A tryptophan flanked by leucines and charged residues on a helix marks the binding site on the target, a DUF4176 domain-containing protein from Clostridium. Neighboring strands and loops complete the site. The starting design is a helical minibinder of 84 residues.

Target sequence: MEDKLLPLGSVVDLIGTKEKIVIIGRGPIEKIDNIEQFFDYVGCLYPQGVNPNQQIVFNKEDINTVIFKGYSDAEEDRLNELYLEWIATLKIPKGSIHYNKASSY

Starting binder sequence: SAHIVKNTPEARDSMRRMQLTWSLLVLISKSEDDALARRQARALGANDFDELRAMVDGASGVMSEETRRRAREAIAAMRELPAR

Predicted starting complex, target first:
Amino acid sequence: MEDKLLPLGSVVDLIGTKEKIVIIGRGPIEKIDNIEQFFDYVGCLYPQGVNPNQQIVFNKEDINTVIFKGYSDAEEDRLNELYLEWIATLKIPKGSIHYNKASSY
Amino acid sequence: SAHIVKNTPEARDSMRRMQLTWSLLVLISKSEDDALARRQARALGANDFDELRAMVDGASGVMSEETRRRAREAIAAMRELPAR
Repeated sequence: MEDKLLPLGSVVDLIGTKEKIVIIGRGPIEKIDNIEQFFDYVGCLYPQGVNPNQQIVFNKEDINTVIFKGYSDAEEDRLNELYLEWIATLKIPKGSIHYNKASSY
Repeated sequence: SAHIVKNTPEARDSMRRMQLTWSLLVLISKSEDDALARRQARALGANDFDELRAMVDGASGVMSEETRRRAREAIAAMRELPAR
């Protein structure tokens, strides 16, 4: 119903892969094929952790299973409200990497 | 479909801007007297404040006018805090 972001620290797997991903950031804007696109999340592989050369950006629609939902409290709820207002005026297109998988993860 | 981000200058800038966006949202969500918001603001350098202001000034179409106003006020207030 409401389009809340998962909290930082949530663990998911993505459609088409068995690998677990830890969410470490939200709302990146990446330039792909010379086009700025925003994504819902950036994550790293569990259990390897943060690797600057191997950060994974993806959207909620790419998630197969939410394995663990991270920490959340009233402050998280308020920040989500503000974030949704921020995104609602965004002119940058949502990122979509047409299933070329490719992402070896 | 996931996308792998390599450690390029562009990727580092993207991640830093993402973090600054959430830092700005925290500043907006807290009163000026909130100790956590003040600690976060003190952890920012002058360059970070300049970049936050530039993001707000360049965000016409990304951010509502009310949000831009609140953001500018929050940035200005935090920048003026004594460094004591």

All structures and outcomes are computational predictions, unconfirmed by experiment. Each trial applies script-chosen changes to the running best binder.

## Trial 1: His3→Phe/Trp22→Ile

Predicted affinity decreases with His3→Phe/Trp22→Ile, and the starting design stays. Binder His3, in the N-terminal loop, contacts target Ile32 and Ile97 and pairs its backbone with Val57. In helix 1, binder Trp22 rests against target Leu5, Arg26 and Tyr83 and hydrogen-bonds to the Arg26 backbone. The variant cannot be placed reliably. Isoleucine lacks tryptophan's broad ring and hydrogen-bond donor, a plausible cost, but either change could be responsible.

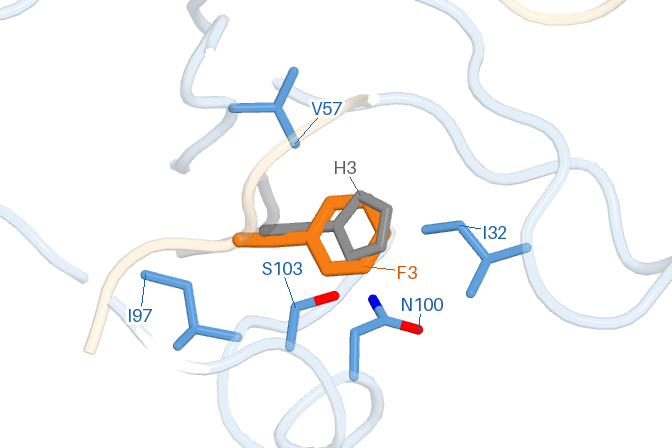
His3→Phe is shown with the old side chain gray, the new one orange, and target residues, including Ile32, Val57 and Ile97, blue. Dashes in these pictures mark polar contacts in a single prediction; the text follows the consensus of the predictions, so the two can differ.

## Trial 2: Ile4→Thr/Val26→Thr

The Ile4→Thr/Val26→Thr variant outperforms the starting design in silico and becomes the running best. Binder loop position 4 keeps its contact with target Gln54, while position 26 in helix 1 now only grazes target Leu79. Binder Leu36 gains contact with that leucine, binder Arg39 replaces Lys30 in a salt bridge to target Glu75, and binder Ile28 leaves target Leu82. Both changes add polarity, but this trial cannot separate their effects.

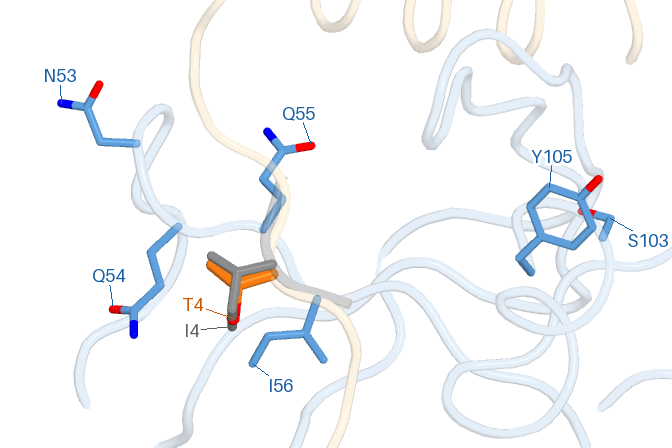
Ile4→Thr is shown with target residues including Asn53, Gln54 and Gln55.

## Trial 3: Leu25→Glu

Leu25→Glu is predicted to improve binding greatly and is carried forward. In binder helix 1, the leucine contacts target Leu82 and Tyr83, whereas the glutamate retains only Leu82. Binder Arg38, in helix 2, gains salt bridges to target Glu81 and Glu85. The binder also loses the Asn7 backbone bond to target Pro52, the Arg17 salt bridge to target Glu36, and the Trp22 contact with target Leu79. The benefit may therefore be indirect, arising as helix 2 settles against the target's acidic residues.

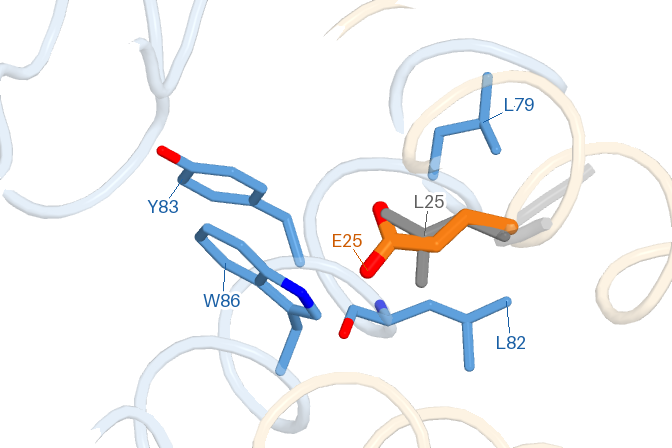
Leu25→Glu appears with target Leu79, Leu82, Tyr83 and Trp86.

## Trial 4: Asp34→His

The calculation strongly disfavors Asp34→His, so it is dropped. Binder Asp34, in helix 2, lies near target Glu81, and removing its negative charge might be expected to relieve repulsion. Instead, the variant has no dependable bound arrangement. The earlier contacts do not explain this result.

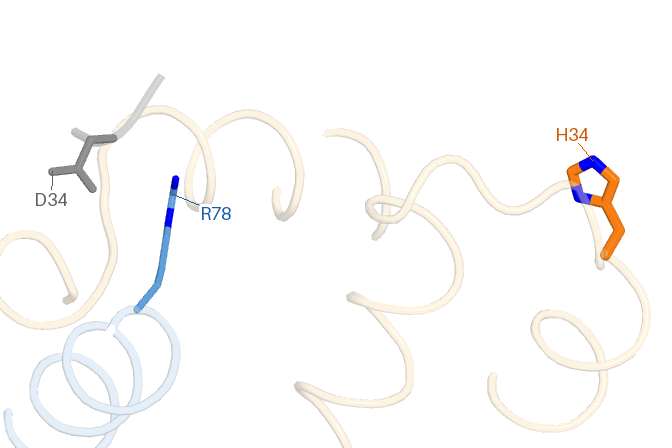
Asp34→His is overlaid on the earlier design's pose beside target Arg78.

## Trial 5: Trp22→Asp/Arg38→Tyr

With Trp22→Asp/Arg38→Tyr, predicted affinity decreases sharply, and neither change is kept. Binder helix 1 loses the ring that lies against target Leu5, Arg26 and Tyr83, while helix 2 loses the positive charge paired with target Glu81 and Glu85. The variant's placement is uncertain, and either loss could account for the decline.

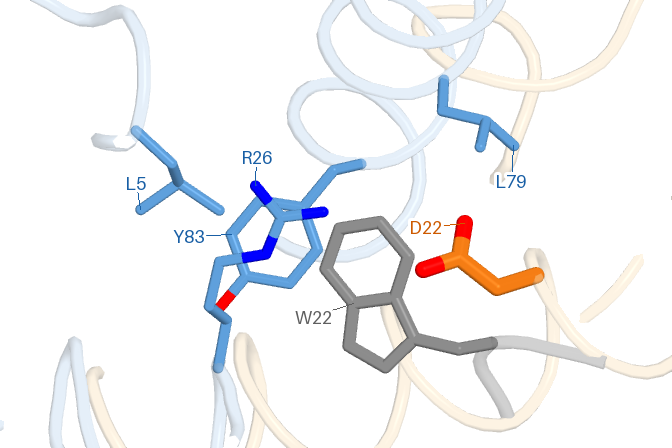
Trp22→Asp is overlaid on the earlier design's pose with target Leu5, Arg26, Leu79 and Tyr83.

## Trial 6: Leu44→Trp

Leu44→Trp underperforms in silico by a wide margin and is discarded. Binder Leu44, in helix 2, makes a nonpolar contact with target Trp86, the tryptophan that marks the site. No trustworthy complex emerges for the variant, possibly because a space suited to leucine cannot hold a bulky double ring.

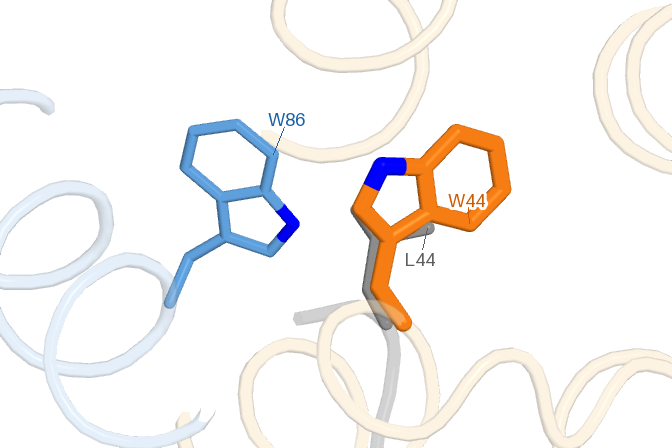
Leu44→Trp is drawn beside target Trp86.

## Trial 7: Ser14→Ala

Ser14→Ala is predicted to impair binding severely, leaving the running best unchanged. In helix 1, binder Ser14 hydrogen-bonds to target Glu30 and the backbone of Ile29. Alanine lacks only the hydroxyl, so this polar group probably helps position the helix, although the variant's own contacts cannot be assigned reliably.

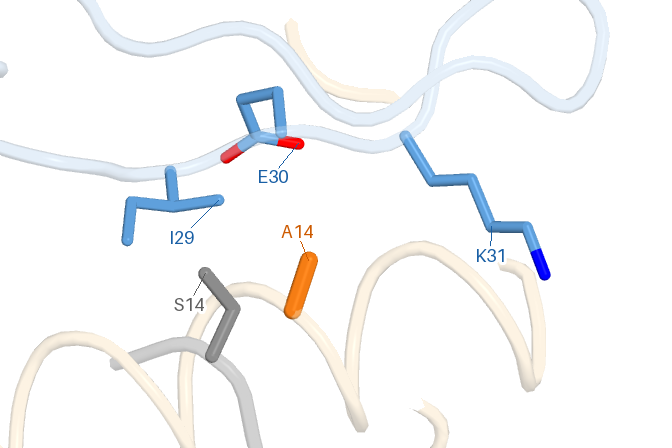
Ser14→Ala is shown with target Ile29, Glu30 and Lys31.

## Trial 8: Asn7→Ile/Ala37→Met

The pair Asn7→Ile/Ala37→Met is heavily disfavored by the calculation and is set aside. Binder loop residue Asn7 lies against target Pro52, and binder Ala37 in helix 2 just brushes target Arg78 and Leu82. The variant finds no convincing position on the target. A branched, nonpolar residue may unsettle the loop, or methionine may crowd the facing helix.

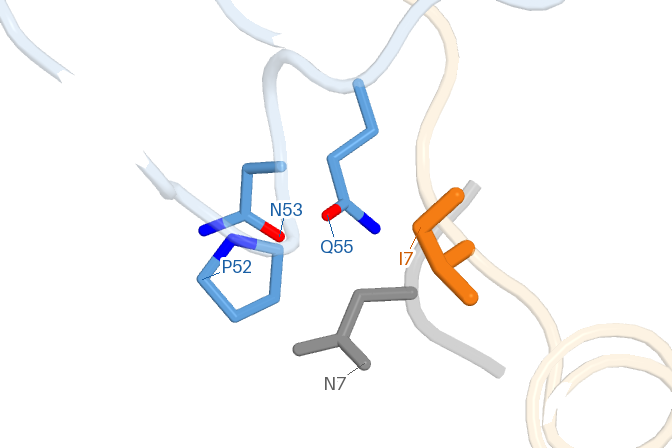
Asn7→Ile is overlaid on the earlier design's pose with target Pro52, Asn53 and Gln55.

## Trial 9: Ser29→Asp

Ser29→Asp causes a large decrease in predicted affinity and is not retained. Binder Ser29, in helix 1, uses its backbone to hydrogen-bond with target Arg78. An aspartate might seem a natural partner for that arginine, yet the resulting complex is too uncertain to interpret. The position may tolerate added size or negative charge poorly.

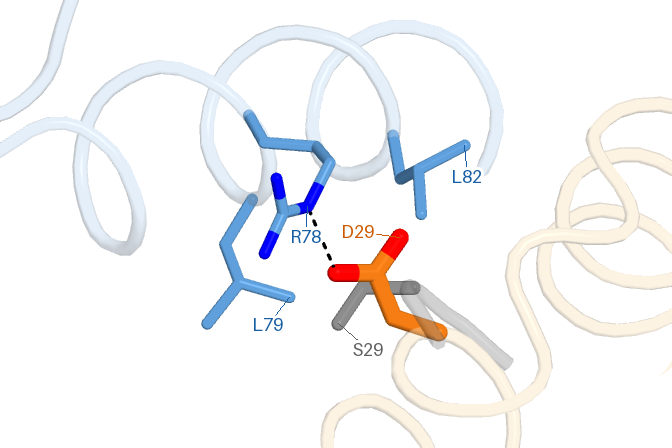
Ser29→Asp appears with target Arg78, Leu79 and Leu82.

## Trial 10: His3→Val/Ala41→His

Combining His3→Val/Ala41→His is predicted to impair binding greatly, so the running best stands. Binder His3 contacts target Ile32 and Val57 and shares a backbone hydrogen bond with the latter. Binder Ala41, in helix 2, sits against target Leu82, where histidine may be too large and polar. With two changes and no reliable placement, the cause remains open.

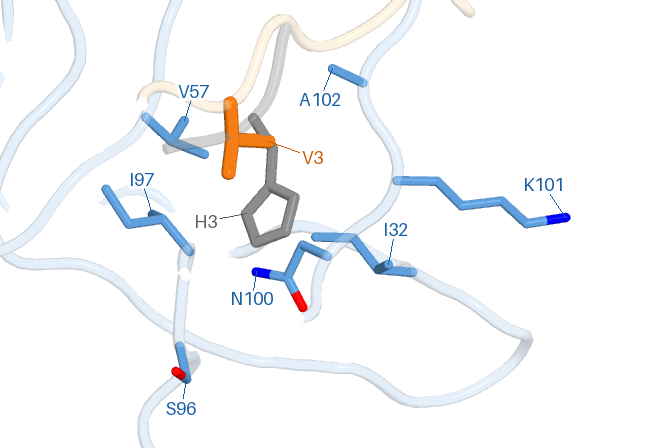
His3→Val is shown with target residues including Ile32, Val57 and Ile97.

## Trial 11: His3→Tyr/Gln40→Met

Predicted affinity increases with His3→Tyr/Gln40→Met, and both changes enter the running best. Binder Tyr3 preserves the backbone hydrogen bond to target Val57 but loses the histidine's packing against Ile32 and Val57. Binder position 40, in helix 2, makes no consistent target contact before or after. The contacts do not explain the gain. Methionine's preference for helices could contribute, but neither change is tested alone.

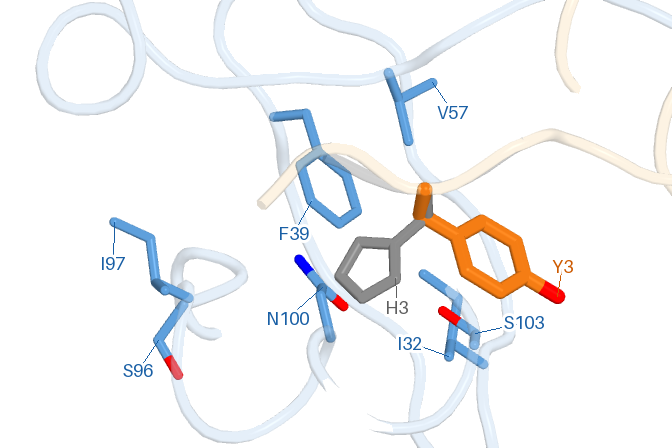
His3→Tyr is drawn with target residues including Ile32, Phe39, Val57 and Ile97.

## Trial 12: Ser14→His/Gly45→Ser

The Ser14→His/Gly45→Ser variant greatly underperforms the running best in silico and is dropped. Binder His14 keeps a hydrogen bond to the target Ile29 backbone and adds packing against Ile29, Glu30 and Lys31. In binder helix 2, Gly45 scarcely reaches target Trp86, Thr89 and Leu90, whereas serine contacts and hydrogen-bonds to them.

Elsewhere, binder Ile28 replaces Glu25 against target Leu82, and binder Arg42 loses its packing with target Glu85 and its backbone bond to Thr89. The larger side chains may displace the helices, costing more than their new contacts provide.

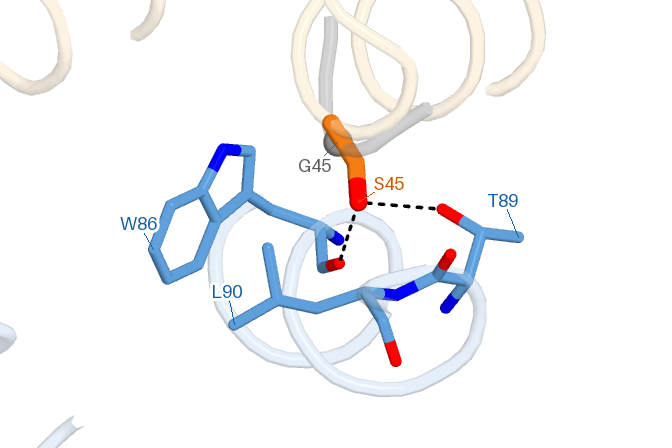
Gly45→Ser appears with target Trp86, Thr89 and Leu90.

## Trial 13: Arg42→Asp

Arg42→Asp is strongly disfavored by the calculation, and the arginine stays. From helix 2, binder Arg42 forms a salt bridge with target Glu85 and a backbone hydrogen bond to Thr89. Aspartate still touches the threonine but loses both bonds and puts a negative charge beside the glutamate. Binder Ile28 replaces Ala41 against target Leu82, and binder Ala46 loses its backbone bond to target Thr89. Charge repulsion probably loosens this stretch of helix 2.

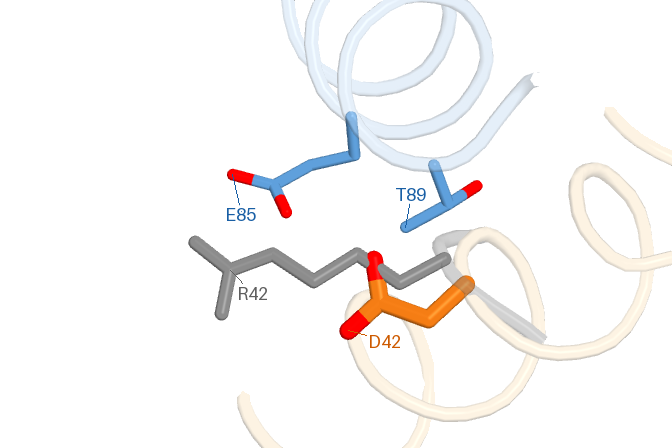
Arg42→Asp is shown with target Glu85 and Thr89.

## Trial 14: Asn7→Gln

Asn7→Gln is predicted to impair binding and is not kept. In the binder loop, asparagine contacts target Pro52 and Asn53. Glutamine keeps the proline contact and adds a hydrogen bond to its backbone, but no longer lies against target Asn53. The shorter amide may fit this target loop better.

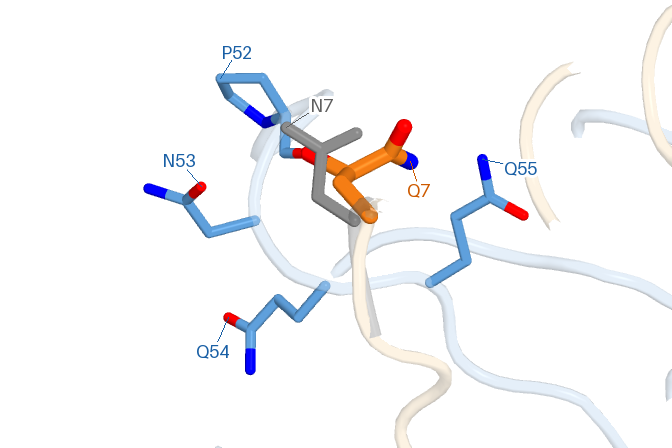
Asn7→Gln is drawn with target Pro52, Asn53, Gln54 and Gln55.

## Trial 15: Thr4→Ile

The reversion Thr4→Ile leaves predicted affinity essentially unchanged, so threonine remains. Either binder residue rests against target Gln54. This tolerance suggests that Val26→Thr supplies the gain in trial 2, although the surrounding design has since changed.

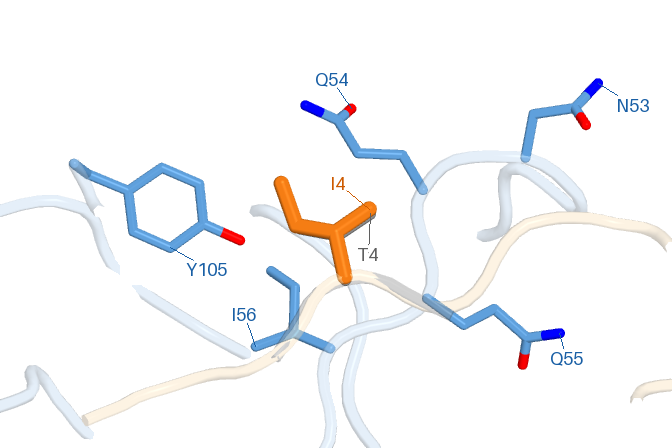
Thr4→Ile appears with target residues including Asn53, Gln54 and Gln55.

## Trial 16: Ser29→Glu/Ala46→Leu

With Ser29→Glu/Ala46→Leu, predicted affinity decreases steeply, and the pair is discarded. Binder Glu29 gains a salt bridge to target Arg78 and contacts Leu79 and Leu82, but also approaches the like-charged target Glu75. Target Arg78 loses its hydrogen bonds to the binder backbone at Ser29 and Ser31, along with its salt bridge to binder Asp34. In helix 2, binder Leu46 touches target Thr89 without the backbone bond that alanine makes. Disruption of either polar attachment could outweigh the new contacts.

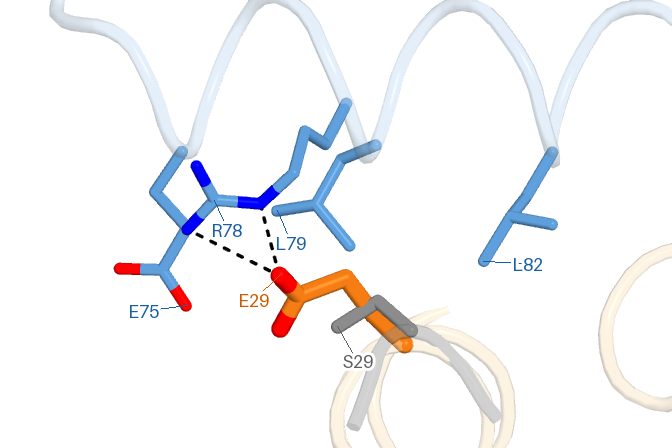
Ser29→Glu is shown with target Glu75, Arg78, Leu79 and Leu82.

## The resulting design

The overall best is the trial 11 design, carrying His3→Tyr/Ile4→Thr/Leu25→Glu/Val26→Thr/Gln40→Met. It far outperforms the starting design in silico, and its interface is predicted with confidence.

Final binder sequence: SAYTVKNTPEARDSMRRMQLTWSLETLISKSEDDALARRMARALGANDFDELRAMVDGASGVMSEETRRRAREAIAAMRELPAR

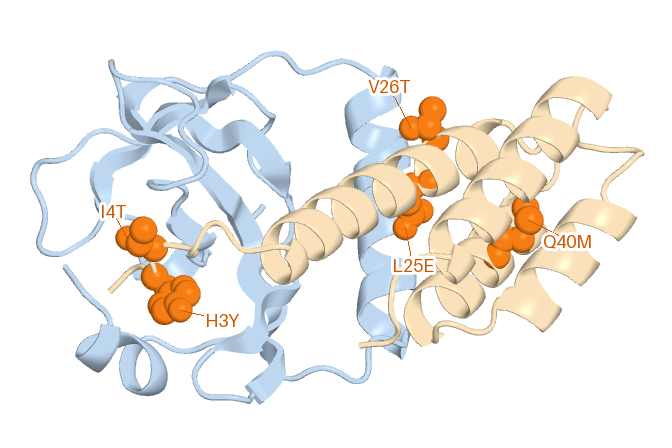
The final complex shows the target in pale blue and the binder in pale orange, with side chains that differ from the start as orange spheres.

## What the target wants from a binder

The predictions favor a nonpolar center bordered by hydrogen bonds and complementary charges. In the modelled center, binder Trp22 supplies a large aromatic ring against target Leu5, Arg26 and Tyr83, and binder Leu44 a medium-sized aliphatic group against target Trp86. Binder Met15 and Met18 cover target Val42 but are never varied.

At the edges, binder Tyr3 and Val5 pair their backbones with a target strand, and binder position 4 accepts threonine or isoleucine. Single changes in the binder favor asparagine over glutamine at 7, serine over alanine at 14, and glutamate over leucine at 25. Positive charge at binder positions 38 and 42 appears to suit target Glu81 and Glu85, with the clearest evidence at 42.

The predictions argue against acidic residues at binder positions 29 and 42 and against tryptophan at 44. Replacing binder Trp22 or enlarging Ala37, Ala41, Gly45 or Ala46 also looks risky, although that evidence comes only from paired changes. Added contacts are not enough to raise predicted affinity, particularly when they come at the cost of existing bonds to target Arg78 or Thr89.